# Fitting a nanobody to an 8-oxo-dGTP diphosphatase

A surface that mixes charges with hydrocarbon poses a chemical problem. Covering a nonpolar patch is usually favorable, but covering a charged group strips away its water, and the binder must supply a partner in return. The site on this 8-oxo-dGTP diphosphatase from Bacteroidota posed that problem, with acidic, basic and aliphatic side chains close together.

Target sequence: MKNAIKVACAIIAIDHKFLVVQRSESMNLPLKWEFPGGKIELNETEEECVLREIEEELNIEVTLVKRLTSSFFEYPNIAIELIPFLANYEKGEIKLKEHKQYILLNKKELIRLDWADADLPIVKELQEL

Starting nanobody (VHH): QLQLVESGGGLVQPGGSLRLSCEASGFTFSRSDMGWYRQAPGKQRELVAFILSRGATYYADSVKGRFTISRDNAKNTVYLQMNSLRPEDTAIYYCAKEPSGRAGSGIGDAEYWGKGTPVTVSS

The two are predicted to dock like this:
Amino acid sequence: MKNAIKVACAIIAIDHKFLVVQRSESMNLPLKWEFPGGKIELNETEEECVLREIEEELNIEVTLVKRLTSSFFEYPNIAIELIPFLANYEKGEIKLKEHKQYILLNKKELIRLDWADADLPIVKELQEL
Amino acid sequence: QLQLVESGGGLVQPGGSLRLSCEASGFTFSRSDMGWYRQAPGKQRELVAFILSRGATYYADSVKGRFTISRDNAKNTVYLQMNSLRPEDTAIYYCAKEPSGRAGSGIGDAEYWGKGTPVTVSS
């Protein structure tokens, strides 16, 4: 997978549940569920990216705990590397910038969501932890 | 409302250069990821180049080293400098606004498209 776009995301724990967001109707893969995050910019580390994107998209602060295994996925126009971090919620009121909604779910409930394909390997890894 | 207006296309000989411009309105340009796509006759639309709100760029392999995407946030404009043009670059070129946030499927799946500007590379 040459020239894969690097994307960082956060698996945010709040009171023993995980924060998951739903893609809007106007996005590719509409209404699919995903872990929040974004594309890595110039001169930005994976960690800096995920912290920045969580603040921008959700208006909250998190601390990073552990990097999990990257998920590589080829879409028709582009390949991506999705880089997940376990994170703990610290503070802030959740305010969605562009996502349709969010939900807080127990770990075992996560598999029931209609996930974006790139997120599925991450969800499965999380089940084993 | 949201508008994307491309310009700068035309007829050019192989080896020539063109600079495409896309003026954007109706959204916060400085916080948006922007792209150029193209569609040749009888072919599917394909990503050409992509620029993130803070300047990171990505290029299709077929144009890497020949094309340069850039942006001017003060003018709400994204550019595509096309050098060393080849007949296979002939297409309608579209400016696009990408979804913000997490990519995966967001890159290469633009929310909004311009009407396009035709580029013909022919001797």

All structures and binding outcomes here were predicted by computer, and none was measured. Numbering runs sequentially along each chain and follows no antibody scheme. In each round, a script mutated the best nanobody so far, called the template.

## Round 1: G104D

Gly104, in the binder's CDR3 loop, had no steady contact with the target. In short, G104D was predicted to bind better, and it entered the template.

Asp104 formed a salt bridge with target Arg23, hydrogen-bonded to Tyr75 and lay against Tyr75 and Ile80. These contacts probably outweighed the cost of approaching the target's acidic Glu34 and Asp119.

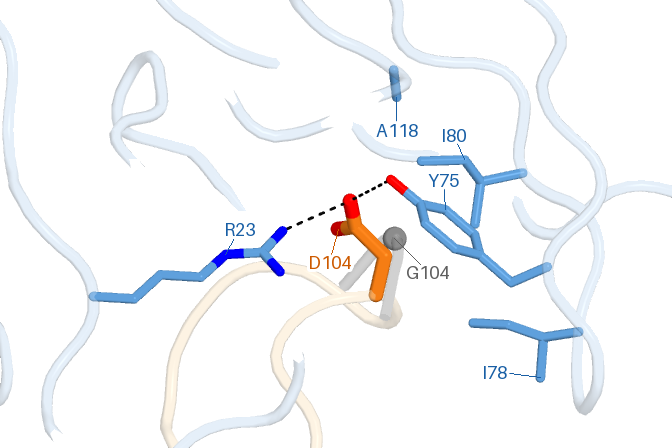
G104D, with the old residue in gray, the new one in orange, and target residues including Arg23, Tyr75 and Ile80 in blue. These views use one predicted model apiece and draw its polar contacts as dashes; only those that persist from model to model count as bonds in the text.

## Round 2: D33H, S100K and D109E

Asp33 in CDR1 formed a salt bridge with target Lys39. In CDR3, Ser100 hydrogen-bonded to target Glu98, and Asp109 made a backbone hydrogen bond with target Ser26. The computed binding call for the three mutations was a large loss, so the template stood.

His33 and Lys100 hardly reached the target, while Glu109 rested on its Asn28. Losing the salt bridge may have mattered, but the mutations' effects could not be separated.

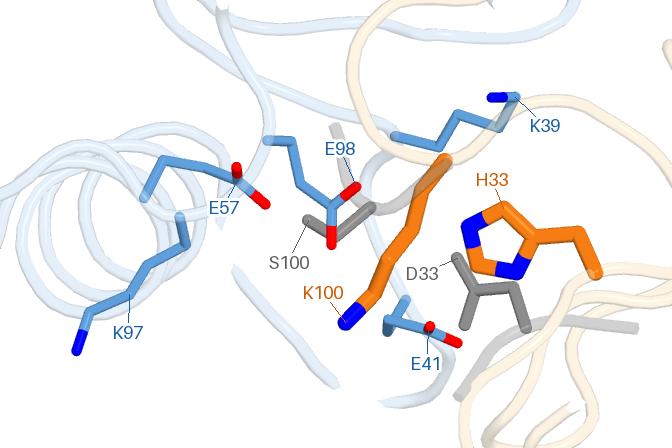
S100K and D33H with target Lys39, Glu41, Glu57, Lys97 and Glu98.

## Round 3: P99R, S105G and I107D

All three positions lay in CDR3. Pro99 touched target Met27 and bonded through its backbone to Lys39, Ser105 contacted target Arg23, Met27 and Asn28, and Ile107 only grazed target Ser26 and Asn28. The triple mutant was predicted to perform better than the template and replaced it.

Arg99 kept the proline's contacts and added hydrogen bonds to target Ser26. The Gly105 backbone bonded to target Tyr75, and Asp107 to target Asn28. A better match to these polar groups plausibly helped, though the credit belonged to the set.

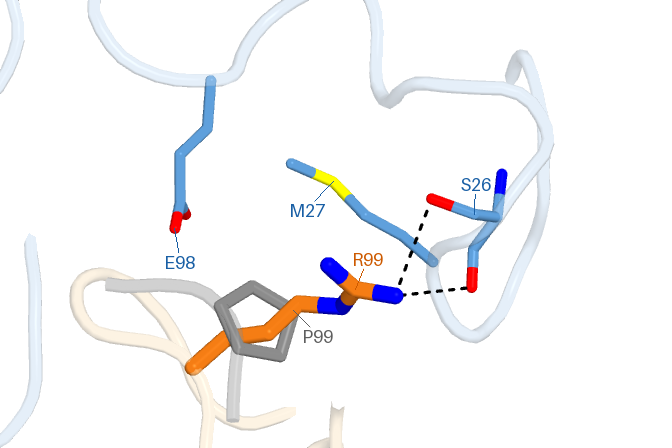
P99R with target Ser26, Met27 and Glu98.

## Round 4: G106I

Gly106 in CDR3 lightly brushed target Tyr75 and Ile78. The call for G106I was that predicted binding went down, and the glycine stayed.

Ile106 made only marginal contact with target Asn28, and neighboring Gly105 lost its bond to target Tyr75. A branched side chain may have restricted the loop while burying little surface in return.

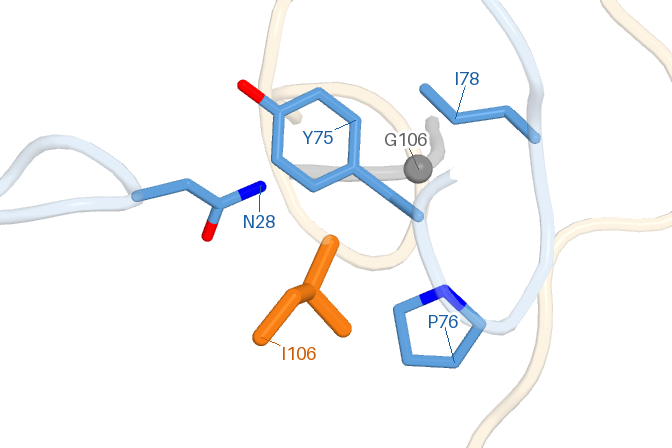
G106I with target Asn28, Tyr75, Pro76 and Ile78.

## Round 5: R102H

Arg102 in CDR3 formed salt bridges with target Glu34 and Asp119, bonded to the Phe35 backbone and lay against Val7, Gly37 and Leu82. The short version for R102H was likely much worse binding, and it was dropped.

His102 kept much of the packing and hydrogen-bonded to target Glu34, but the salt bridges vanished, as did several of the binder's bonds to target Lys39. Shorter and mostly neutral, histidine probably could not satisfy this acidic pocket.

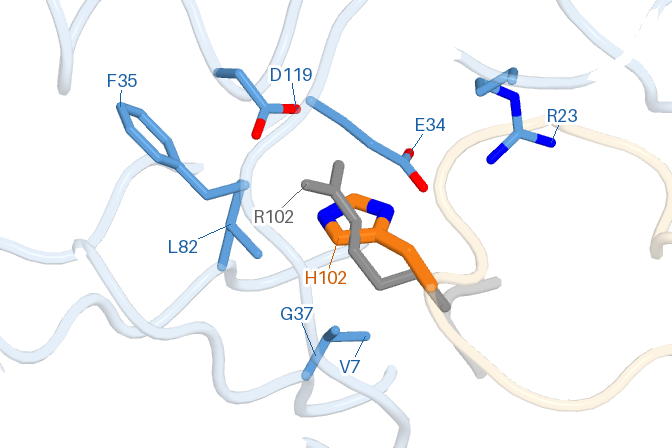
R102H with target residues including Val7, Glu34, Phe35 and Asp119.

## Round 6: A56R

Ala56 in CDR2 rested on target Leu42. The modelled binding call for A56R was a gain, and the mutation was carried forward.

Arg56 still touched Leu42 and added hydrogen bonds to the target backbone at Ile40 and Glu41. Binder Tyr58 also gained a bond to the backbone of target Lys6. Arginine likely suited the spot because its long stem can pack while its tip donates hydrogen bonds to carbonyls.

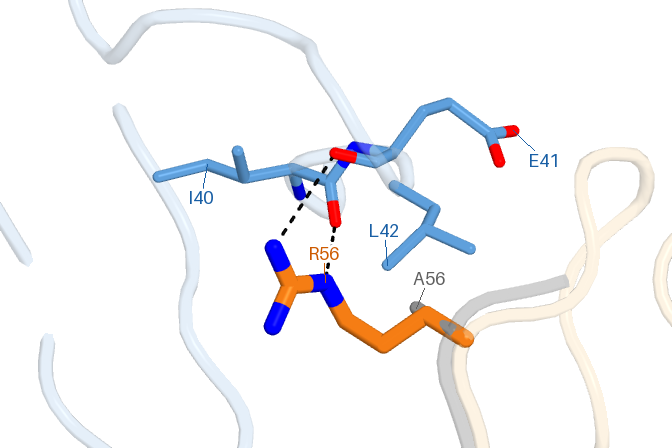
A56R with target Ile40, Glu41 and Leu42.

## Round 7: G106V

Binder Gly106 still only skimmed target Tyr75 and Ile78. The G106V form was predicted to perform far worse than the template and was discarded.

Val106 found little to touch, and backbone hydrogen bonds were lost between binder Asp61 and target Asn77, and between binder Arg102 and target Gly37. As with isoleucine, the changes elsewhere suggested that the loop depended on glycine's small size or backbone freedom.

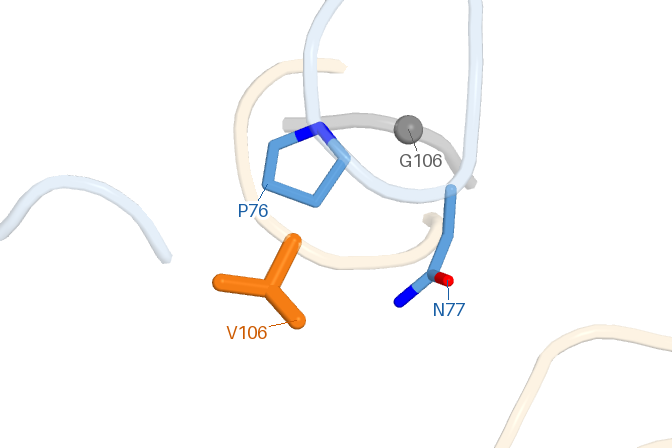
G106V, with the old binder laid onto the new pose, beside target Pro76 and Asn77.

## Round 8: Y58W, Y59A and G106F

In CDR2, Tyr58 lay against target Ala4 and Ile5 and bonded to the Lys6 backbone. Binder Tyr59 and Gly106 had only glancing contacts. For these mutations together, computed binding was down, and the template was kept.

Trp58 bonded to the backbone of target Asn3 and touched Ile5 and Ile78. Ala59 scarcely met the target, and Phe106 leaned on its Pro76. Framework residues Glu46 and Leu47 lost their contacts with target Asn77 and Ile78, which may have offset the additions, but no single mutation could be blamed.

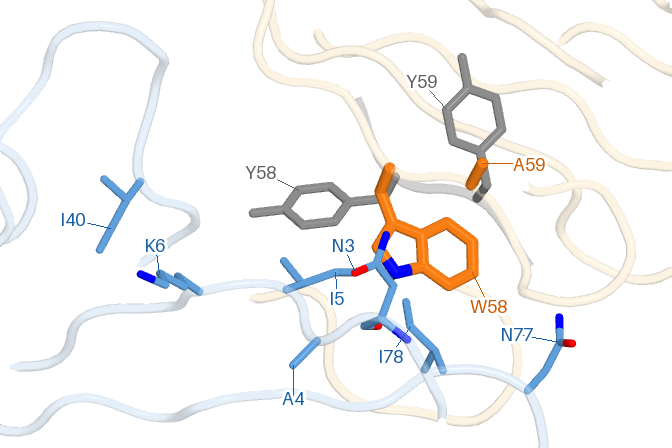
Y58W and Y59A with target residues including Asn3, Ile5, Lys6 and Ile78.

## Round 9: D109E

Binder Asp109 now formed a salt bridge with target Arg23, touched Met27 and bonded to the Asn28 backbone. In short, D109E was predicted to leave binding about the same, and it was not adopted.

Glu109 preserved both the salt bridge and the hydrogen bond, so either length of acid seemed to fit. This hinted that the other mutations caused the loss in round 2, although the template had since changed.

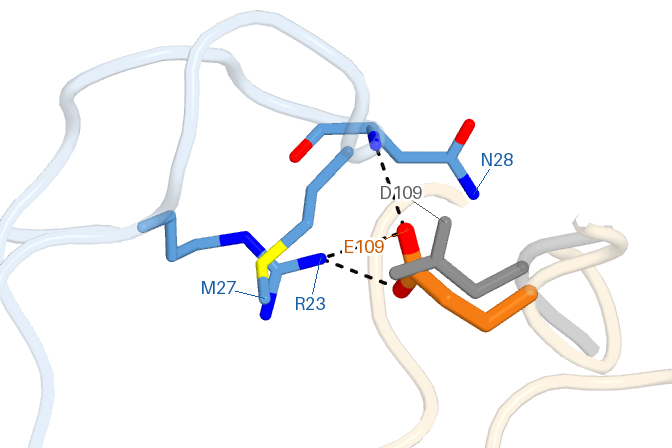
D109E with target Arg23, Met27 and Asn28.

## Round 10: Y59M

Tyr59 in CDR2 sat at the fringe of target Asn77 and Ile78. The predicted binding call for Y59M was essentially no change, so tyrosine remained.

Met59 hydrogen-bonded to target Asn3 through its own backbone. Neither side chain appeared to contribute much.

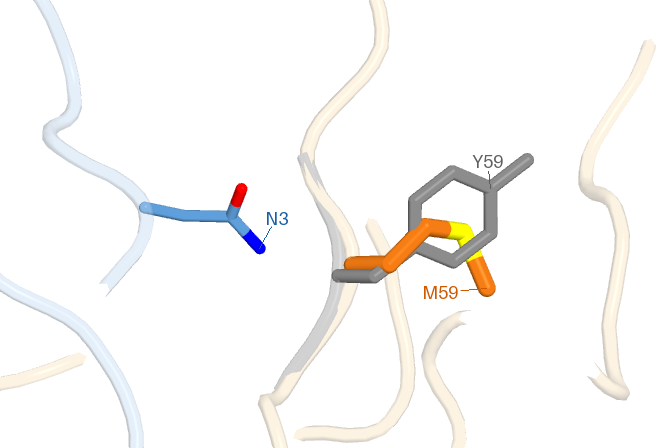
Y59M with target Asn3.

## Round 11: D107Y

Asp107 in CDR3 hydrogen-bonded to target Asn28. In the prediction, the D107Y form fared far worse than the template and was rejected.

Tyr107 lost that bond and made only faint contacts, while framework residues Glu46, Ala60 and Asp61 lost contacts with target Asn77. The bulky ring may have changed how the nanobody sat on the site.

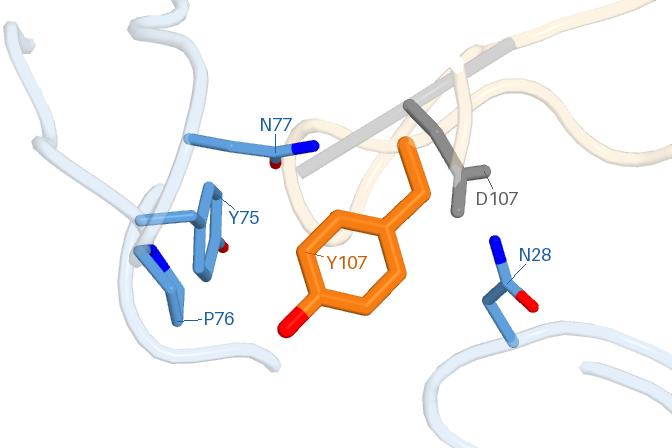
D107Y with target Asn28, Tyr75, Pro76 and Asn77.

## Round 12: S53H, R102N and D109S

Ser53 in CDR2 hydrogen-bonded to target Glu41. In CDR3, Arg102 paired with target Glu34 and Asp119, and Asp109 with target Arg23. Here the call was that modelled binding fell sharply, and the template held.

His53 only brushed target Glu41. Asn102 still bonded to the backbone of target Phe35, and Ser109 bonded to target Asn28, but neither could form a salt bridge. The loss at position 102 echoed round 5, though all three mutations may have contributed.

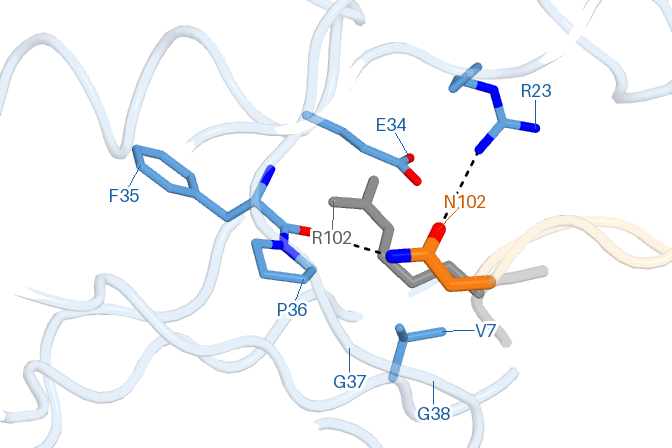
R102N with target residues including Val7, Glu34, Phe35 and Gly37.

## Round 13: R54Q

Arg54 in CDR2 lay against target Glu41 and bonded to it through the binder's backbone. The short version for R54Q was likely no change in binding, and arginine stayed.

Gln54 made the same contacts. The positive charge seemed dispensable, probably because the hydrogen bond came from the main chain.

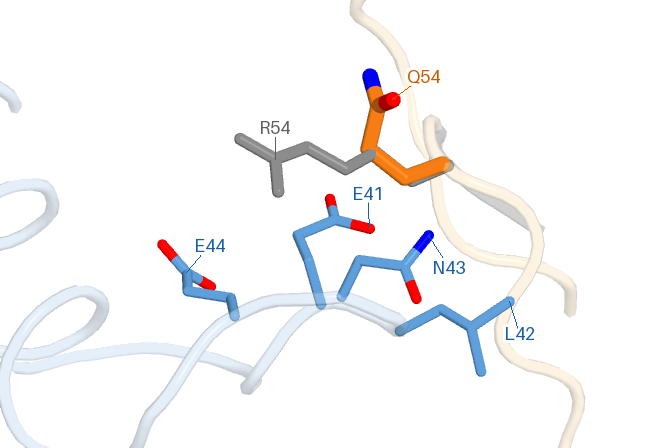
R54Q with target Glu41, Leu42, Asn43 and Glu44.

## Round 14: D104V

In this template, binder Asp104 hydrogen-bonded to target Tyr75, touched Leu29 and Ile80, and bonded through its backbone to Asn28. Its earlier salt bridge was absent. The computed binding call for D104V was a loss, and it was set aside.

Val104 merely rested against target Arg23, and binder Asp107 lost its bond to target Asn28. Removing a charge near the target's acids apparently did not repay the lost hydrogen bonds.

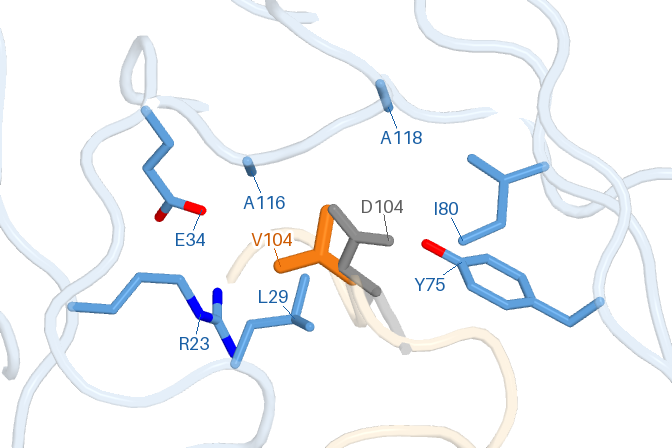
D104V with target residues including Arg23, Leu29, Tyr75 and Ile80.

## Round 15: F50D

Phe50 in CDR2 made a hydrophobic contact with target Ile5. The F50D form was expected to bind far worse than the template and was not kept.

Asp50 gave up that contact and came near target Lys39 without forming a salt bridge. Binder Asp33 and Arg99 each lost a contact with the same lysine. An unpaired charge in place of a nonpolar ring was the likely cost.

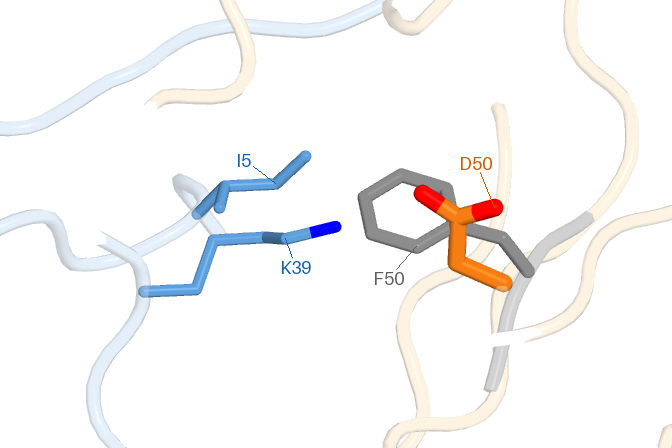
F50D with target Ile5 and Lys39.

## Round 16: D104S

Binder Asp104 retained its contacts with target Asn28, Leu29, Tyr75 and Ile80. For D104S, predicted binding was down, so aspartate stayed.

Ser104 hydrogen-bonded to target Arg23 and Glu34 and, through its backbone, to Tyr75. These local bonds did not readily explain the loss, though framework contacts with target Asn77 and Ile78 disappeared. Glycine, valine and serine all lacked aspartate's side-chain bond to Tyr75, which may have helped position the loop.

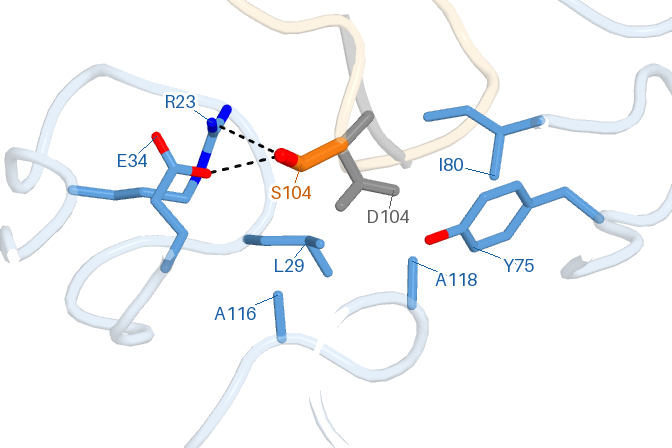
D104S with target residues including Arg23, Glu34, Tyr75 and Ile80.

## The final design: A56R, P99R, G104D, S105G and I107D

The best design was the template established in round 6. It was predicted to bind far better than the starting nanobody, and its interface was modelled with confidence.

Final sequence: QLQLVESGGGLVQPGGSLRLSCEASGFTFSRSDMGWYRQAPGKQRELVAFILSRGRTYYADSVKGRFTISRDNAKNTVYLQMNSLRPEDTAIYYCAKERSGRADGGDGDAEYWGKGTPVTVSS

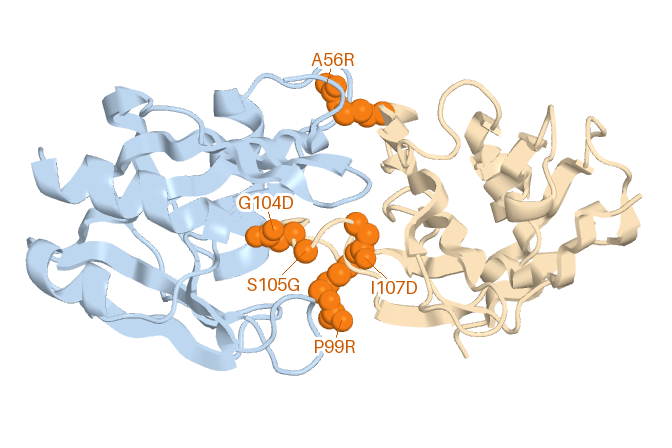
The whole final complex, with the target in pale blue, the binder in pale orange and the side chains that differ from the start as orange spheres.

## What the predictions favored

In CDR3, the predictions favored a long, positive arginine at 102, reaching target Glu34 and Asp119. Around it they preferred aspartate at 104 for target Tyr75, aspartate at 107 for target Asn28, and glycine at 106. Either acid served at 109, opposite target Arg23. Binder Arg99 and Gly105 belonged to a favorable set but were never tested alone.

In CDR2, they favored nonpolar Phe50 against target Ile5 and Arg56 donating hydrogen bonds to the target backbone. Binder Asp33, Ser53 and Tyr58 also made specific contacts, though they were changed only alongside other residues. Positions 54 and 59 tolerated the single mutations tried, without gain.

The changes to avoid were removing the charge at binder position 102 or 104, putting a branched side chain at 106 or a bulky ring at 107, and replacing the ring at 50 with an acid. Position 106 carried the broadest lesson: a residue that hardly touched the target could still matter greatly to predicted binding.